Reshaping a minibinder against a PIN-like protein

A tryptophan on a short helix is the landmark of this site on the DUF5615 family PIN-like protein from Truepera sp. Beside it run a longer helix rich in leucine and valine, a strand and an acidic chain end.

Target sequence: MKFLTDEHIPPALLRGLLRERPKLDIAEVRKAGLVGKPDPLILERAAAEGRILITRDVSTMPDYAYARVKAGLPMPGVFIWRRKASIGEVLASLLLITAVSQEEEWDQQVIYVPLD

Starting binder, 90 residues: MSEELRKEVKEIADELAEYSKDMKLLKKVLRRNPSPVNLAHMLIVYLLRKGYKDEFKDKIERLMELAGEVDPGSRQYKRAKKVYDEYIAQ

In silico complex, binder last:
């Protein structure tokens, strides 16, 4: 399962994921030169690399992701960090998702984590 | 309807938690009392892929029925049904 994380995802989440799932392929917006880029460009990069986007952008990213689906454009999935959710809650949901689901289950889906 | 789905998901997790690290994770997530829809779809596919299809046949069919009533048009449901048809239907 391949992820792209936005610049607001704390490094502790990535460390927690990789500690339990060392083979996860996680790219970072910060390292990809995408900091400050508009949401559509971030979504386009995620789609081009076959990555599920993990983001703290609850306000505008969902609409842009849905717009890609409506336009028939690739959208491998978007996981939205809920505004008040702790890192432990989000980590538990992501670990479960990676353990019991396949990447294709999230194609064209926008979901919120922790799973509520 | 969602209450019934939640109950079925929890019963499966409780039954398998002693034998499956993945089901222990599911129980931990369930303690937050989440909506069962995403969990149900994942659990159906998990049970089918992990070889529980015969042992949990009735529960898988019940999950499919309940999930189909709650979220019949979703891509998640359609995917779960495709996997079900590939592993269970002759």
């Amino acid at each position: 399962m391949k992820f792209l994380t936005d610049e607001h995802i704390p490094p502790a989440l990535l460390r927690g994921l990789l500690r339990e799932r060392p083979k996860l392929d996680i790219a970072e917006v910060r390292k990809a030169g995408l900091v400050g880029k508009p949401d559509p460009l971030i979504l386009e990069r995620a789609a081009a690399e076959g990555r599920i986007l993990i983001t703290r952008d609850v306000s505008t990213m969902p609409d842009y992701a849905y717009a890609r689906v409506k336009a028939g454009l690739p959208m491998p999935g978007v996981f939205i960090w809920r505004r008040k959710a702790s890192i432990g809650e989000v980590l538990a949901s992501l670990l479960l998702i990676t353990a019991v689901s396949q990447e294709e289950e999230w194609d064209q889906q926008v979901i919120y984590v922790p799973l509520d | 309807m969602s209450e019934e789905l939640r109950k079925e998901v929890k019963e499966i997790a409780d039954e398998l938690a002693e034998y499956s690290k993945d089901m222990k994770l599911l129980k931990k997530v369930l303690r937050r009392n989440p909506s069962p829809v995403n969990l149900a779809h994942m659990l159906i596919v998990y049970l089918l892929r992990k070889g529980y299809k015969d042992e949990f046949k009735d529960k898988i069919e019940r999950l499919m029925e309940l999930a189909g009533e709650v979220d019949p048009g979703s891509r998640q449901y359609k995917r779960a049904k495709k996997v079900y048809d590939e592993y269970i239907a002759q």

All structures here are computed, and whether binding goes up or down is a prediction that no experiment has checked.

At the start, the binder's helix 2 lies along the target's Ala92, Leu95 and Leu96, while Met42 on binder helix 3 reaches the landmark, Trp106. Each round swaps three binder residues in the baseline, the best design so far, so an outcome belongs to the whole set.

1. Asn38→Ile + His41→Lys + Ala67→Leu is predicted to boost binding greatly. On helix 3, Asn38 only grazes the target's Ile111 and Leu115, whereas the nonpolar Ile38 nestles against both and against Trp106. Lys41 adds a salt bridge to target Glu105, where histidine had no lasting partner. These helix 3 gains are the likely cause, since Leu67 stays off the interface. All three swaps enter the baseline.

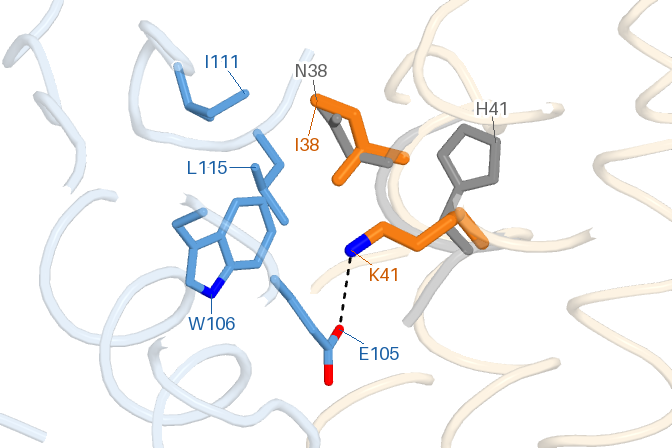
Asn38→Ile and His41→Lys, old side chains in gray and new in orange, with the target's Glu105, Trp106, Ile111 and Leu115 in blue. The close-ups each come from a single predicted structure, whose polar contacts are dashed; only those that persist from model to model count as bonds in the text.

2. With Arg31→Lys + Val70→Ile + Arg79→Tyr, predicted affinity falls steeply. Arg79 on helix 5 hydrogen-bonds to the backbone of target Asp107 and leans on Gln109; the tyrosine meets Gln102 instead, and the binder docks differently. Positions 31 and 70 have no stable hold on the target either way. The baseline stands.

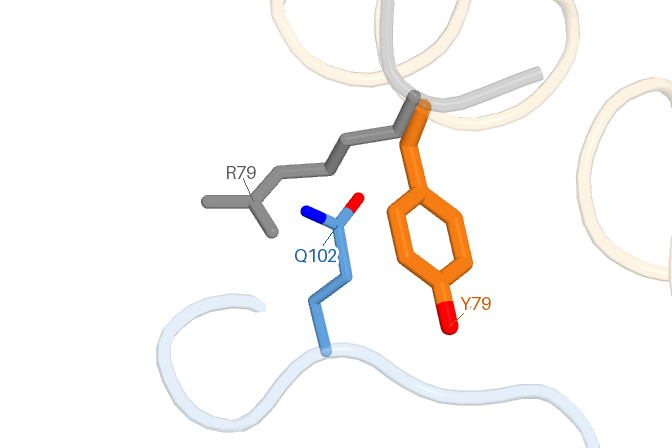
Arg79→Tyr near target Gln102, with the old binder overlaid on the new pose.

3. Ile38→Gly + Tyr46→Met + Gln76→Thr is predicted to bind far worse. The variant cannot be placed reliably, so only the old contacts offer clues. Glycine has no side chain to fill the space by target Trp106, Ile111 and Leu115. The other swaps replace Tyr46, which covers target Val100, and Gln76, which hydrogen-bonds to target Gln109.

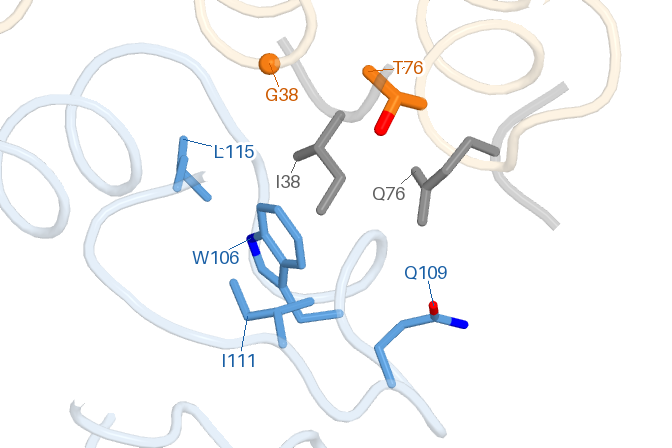
Ile38→Gly and Gln76→Thr with target Trp106, Gln109, Ile111 and Leu115.

4. Val29→Ser + Arg32→Lys + Met42→Lys makes a much poorer predicted binder. Its position on the target is also uncertain. Met42 sits among the target's Leu96, Ile97, Val100 and Trp106, where burying a lysine's charge is probably costly. Serine likewise puts a polar group where Val29 meets target Ala92 and Leu96. Lys32 keeps the charge that Arg32 pairs with target Glu89.

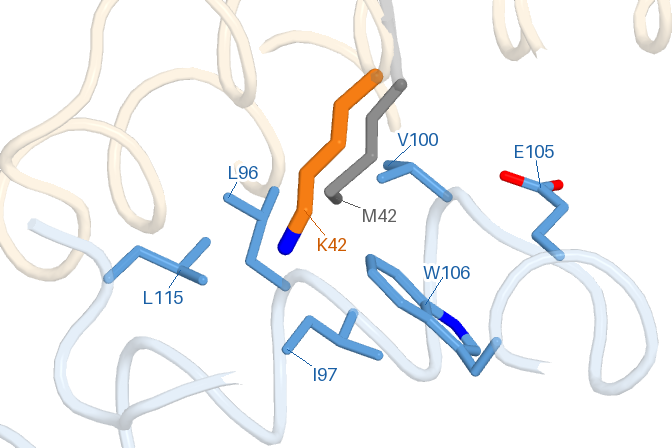
Met42→Lys, overlaid on the earlier pose, with target Leu96, Ile97, Val100 and Trp106.

5. Predicted affinity rises with Glu8→Leu + Arg31→Lys + Arg79→Tyr. Tyr79 gives up the arginine's hydrogen bond to target Asp107 and rests against Glu105, while binder Arg75 settles along target Gln108 and Gln109. Round 2 shares two of these swaps, so the difference lies in having Leu8 rather than Ile70. Neither engages the target, and the contacts leave the reversal unexplained. This variant becomes the baseline.

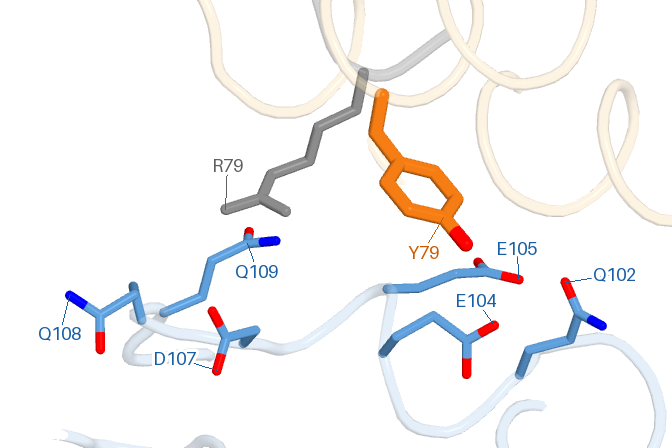
Arg79→Tyr with target Gln102, Glu105, Asp107 and Gln109.

6. Lys21→Gln + Arg32→Gln + Tyr46→Leu is predicted to weaken binding. The neutral glutamines forfeit the salt bridges from Lys21 to target Glu20 and from Arg32 to target Glu89. The smaller Leu46 only brushes target Val100, which binder Asp22 and Met42 also leave. Lost charge pairing and thinner packing may both contribute.

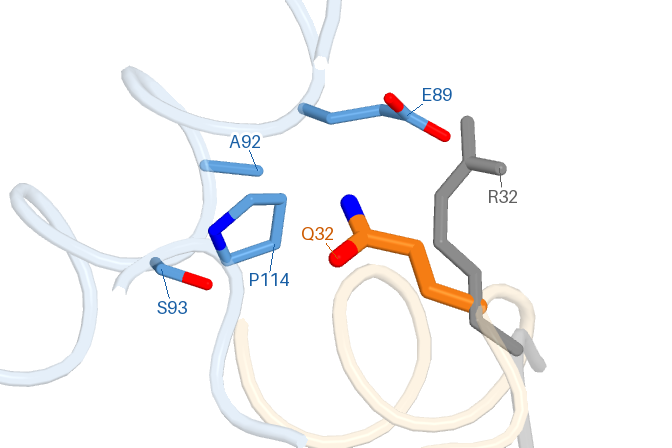
Arg32→Gln with target Glu89, Ala92 and Ser93.

7. Leu25→Asn + Val29→Met + Arg49→Gln is predicted to diminish binding sharply. On helix 2, polar Asn25 trades the target's Leu95 and Leu96 for Ala92, and the longer Met29 stretches to Ser93 and Leu115. Gln49 lets go of target Gln102. Binder Ile38 also slips off target Trp106 and Ile111, suggesting that the disturbance spreads across the interface.

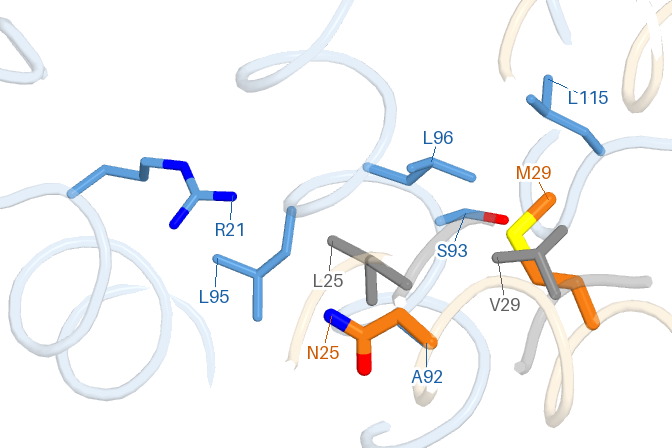
Val29→Met and Leu25→Asn with target Ala92, Ser93, Leu95, Leu96 and Leu115.

8. Leu26→Val + Ile38→Val + Arg49→Ser is a poorer predicted binder. Every side chain shrinks. Val26 still meets target Leu96, but Val38, one carbon short of isoleucine, keeps Trp106 and Leu115 while missing Ile111. Ser49 scarcely reaches target Gln102. The loss plausibly reflects space left unfilled.

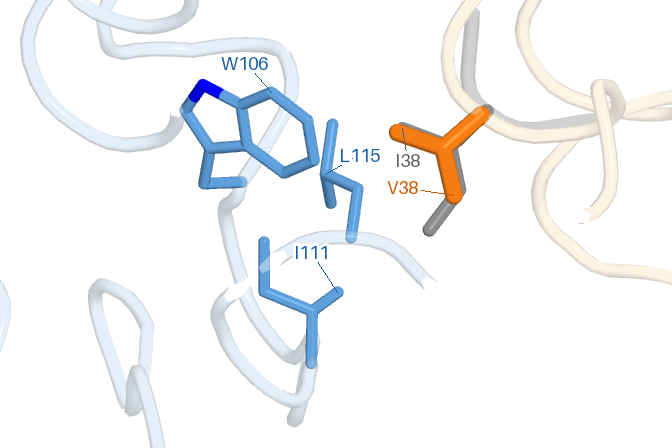
Ile38→Val with target Trp106, Ile111 and Leu115.

9. After Ser35→Tyr + Ile38→Leu + Met42→Trp, predicted affinity falls a long way. Trp42 keeps methionine's partners, adds target Leu115 and hydrogen-bonds to Glu105. Yet Leu38 only skims target Glu105 and Trp106, and Tyr35 finds no partner. The bulky ring may crowd its neighbor, or leucine's branching may fit poorly; extra contacts at one position need not improve the whole.

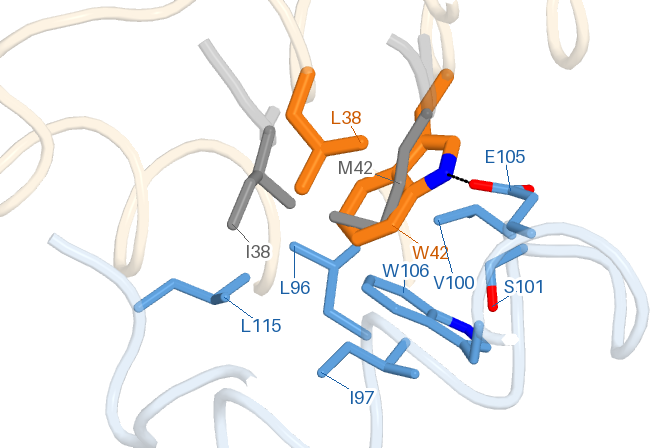
Met42→Trp and Ile38→Leu with target Leu96, Val100, Glu105, Trp106 and Leu115.

10. Asn33→Gly + Pro34→Gly + Val70→Ile is predicted to strengthen binding. None of the new residues holds the target, and Pro34's contact with target Asp116 disappears, as does Arg32's salt bridge to Glu89. However, binder Leu25 and Lys28 gain target Ala92, and Leu39 gains Leu115. A more flexible loop may let the flanking helices seat better. These swaps are carried forward, including the Ile70 seen in round 2.

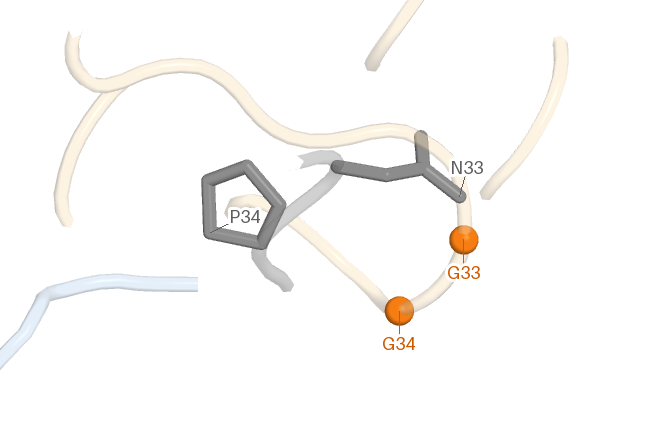
Pro34→Gly and Asn33→Gly, with the old binder overlaid on the new pose and no target residue near enough to draw.

11. Val29→Lys + Leu39→Tyr + Arg75→Ile is predicted to bind worse. Lys29 brings a charge to the target's nonpolar Ala92 and Leu96 and loses Ser93. Tyr39 spans target Leu96 and Leu115, while the shorter Ile75 keeps Gln109 but not Gln108. Binder Leu25 and Lys28 leave target Ala92, hinting that helix 2 sits less snugly.

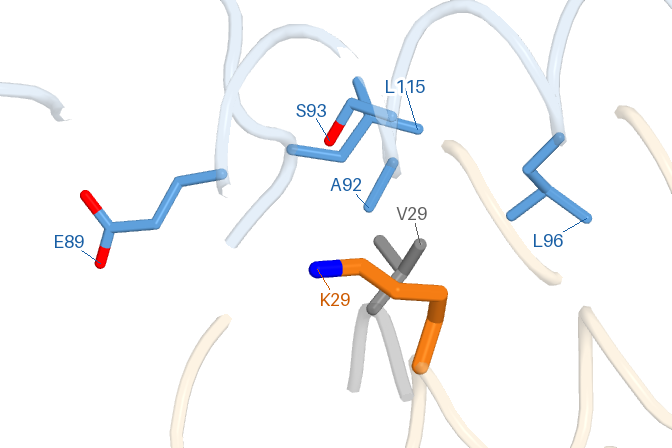
Val29→Lys with target Glu89, Ala92, Ser93 and Leu96.

12. A large drop in predicted affinity follows Leu25→Glu + Val45→Ala + Tyr79→Met. Leu25 covers the target's Ala92, Leu95 and Leu96, but glutamate makes only glancing contact with Leu96. Ala45 and Met79 meet target Glu105 much as their predecessors do, so the acid facing a greasy patch is the likeliest cause.

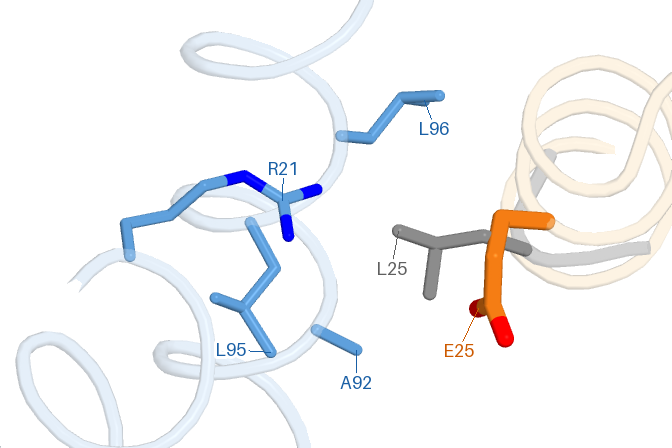
Leu25→Glu with target Arg21, Ala92, Leu95 and Leu96.

13. Ser35→Ala + Arg49→Gln + Arg75→Gln is predicted to diminish binding. In this baseline Arg49 lies against target Gln102 and forms a salt bridge with Glu105; glutamine loses the bridge and most of the contact. Gln75 drops target Gln108, while position 35 stays marginal. Long, positive side chains seem to suit this acidic edge.

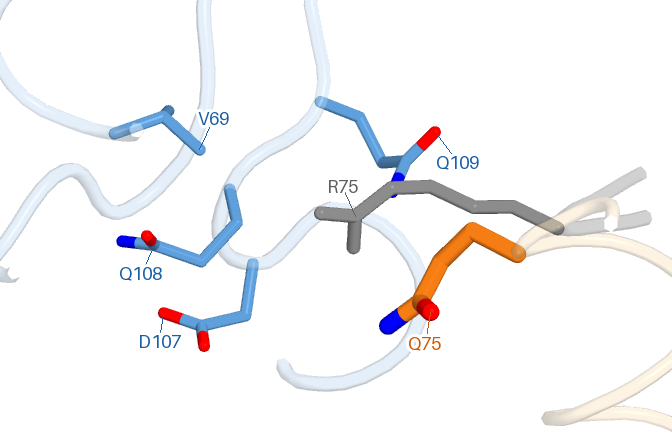
Arg75→Gln with target Val69, Asp107, Gln108 and Gln109.

14. Asp22→Ala + Leu39→Glu + Gln76→Ser is predicted to weaken binding severely. The binder adopts another pose, with Ala22 on target Leu96 instead of Val100. Glu39 abandons target Leu115, a poor partner for a charge, and the short Ser76 loses the hydrogen bond to Gln109. Any of these could drive the move.

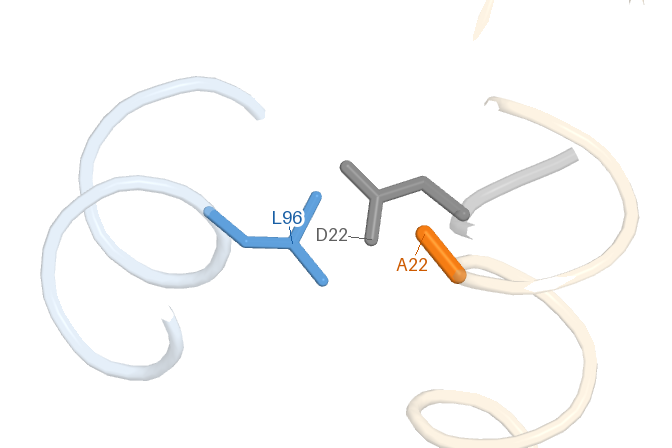
Asp22→Ala near target Leu96, with the old binder overlaid on the new pose.

15. Leu25→Ile + Pro36→Asn + Arg75→His leaves predicted affinity about level. Ile25 keeps target Leu96 but loses Ala92 and Leu95. In return, Asn36 makes a backbone-to-backbone hydrogen bond with target Asp116, and His75 takes over from Gln76 in bonding to target Gln109. Gains and losses appear to cancel, and the baseline stays.

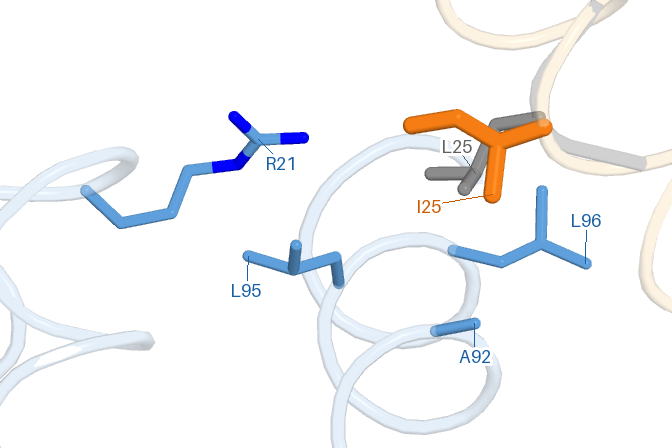
Leu25→Ile with target Arg21, Ala92, Leu95 and Leu96.

16. Gly33→Asn + Lys41→Ala + Tyr79→Arg is a far poorer predicted binder. Alanine removes Lys41's salt bridge to target Glu105, and a new one from Arg79 apparently does not compensate. With asparagine back in the loop, binder Lys28 and Leu39 also lose their round 10 contacts, so loop flexibility may matter too.

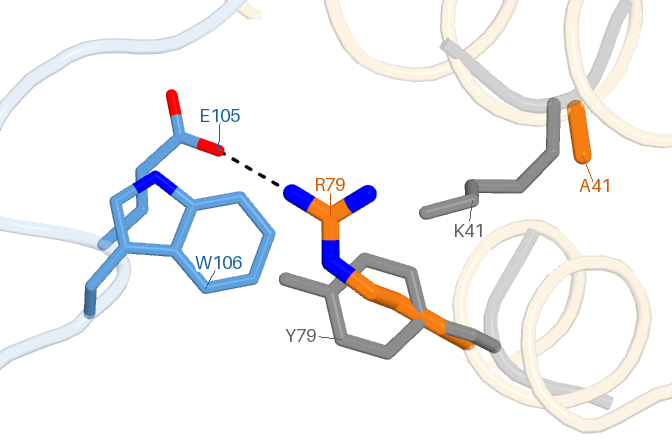
Tyr79→Arg and Lys41→Ala with target Glu105 and Trp106, the old binder overlaid on the new pose.

17. Lys31→Tyr + Lys41→Gln + Val45→Gln is predicted to bind much worse. Lys31, by now paired with target Glu89, and Lys41 both give up salt bridges. The glutamines hydrogen-bond to target Glu105, and Gln45 also to the Val100 backbone, but binder Ile38 pulls away from target Trp106 and Ile111. Neutral hydrogen bonds seem a poor exchange for charge pairs and nonpolar packing.

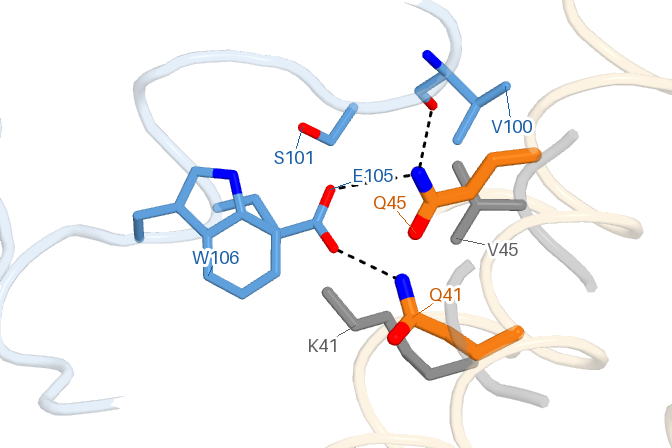
Val45→Gln and Lys41→Gln with target Val100, Ser101, Glu105 and Trp106.

18. With Asp22→Glu + Ile38→Met + Tyr46→Leu, predicted affinity falls sharply. Unbranched Met38 retains only target Trp106, and Glu22 leaves Val100, although Leu46 still meets it. The pose shifts, taking binder Val29 off target Ala92 and Leu96. Isoleucine's shape, beyond its greasiness, again appears to matter.

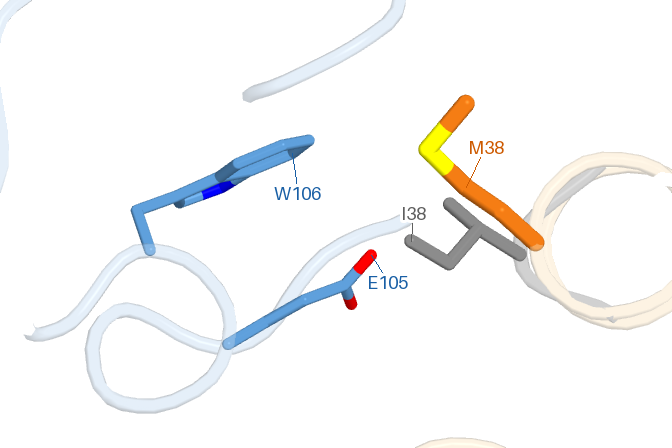
Ile38→Met with target Glu105 and Trp106, the old binder overlaid on the new pose.

The best design overall comes from round 10 and carries the swaps of rounds 1, 5 and 10. It is predicted to bind far better than the start, with a confidently modelled interface.

Final binder: MSEELRKLVKEIADELAEYSKDMKLLKKVLKRGGSPVILAKMLIVYLLRKGYKDEFKDKIERLMELLGEIDPGSRQYKYAKKVYDEYIAQ

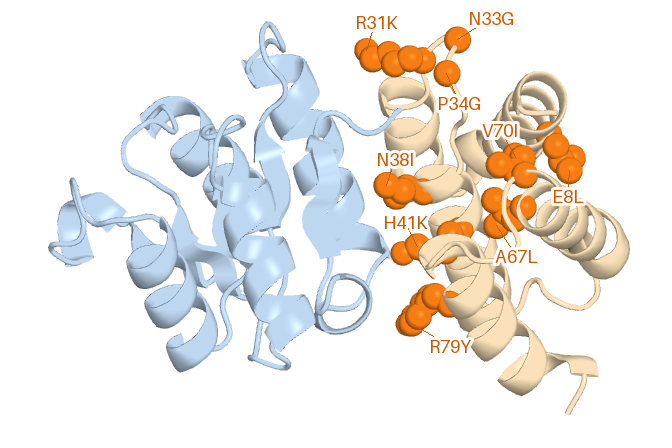
The final complex, target pale blue and binder pale orange, with side chains that differ from the start as orange spheres.

The predictions favor a closely fitted nonpolar core, though no swap is tested alone. Binder position 38 does best as isoleucine against the target's Trp106, Ile111 and Leu115, with Met42 covering Leu96, Ile97 and Val100, and Leu39 on Leu115. Binder Leu25, Leu26 and Val29 supply medium-sized nonpolar side chains for the target's Ala92 to Leu96 stretch, while Asp22 and Tyr46 flank target Val100.

At the rim, they favor positive charge: binder Lys41 and Arg49 for target Glu105, and Lys31 for target Glu89. Polar side chains at binder 75 and 76 suit target Gln108 and Gln109, Tyr79 rests on target Glu105, and glycines at binder 33 and 34 may help the helices settle. The predictions argue against polar or charged residues at binder 25, 29, 39 and 42, reshaping Ile38, and neutralizing positions 41 or 49.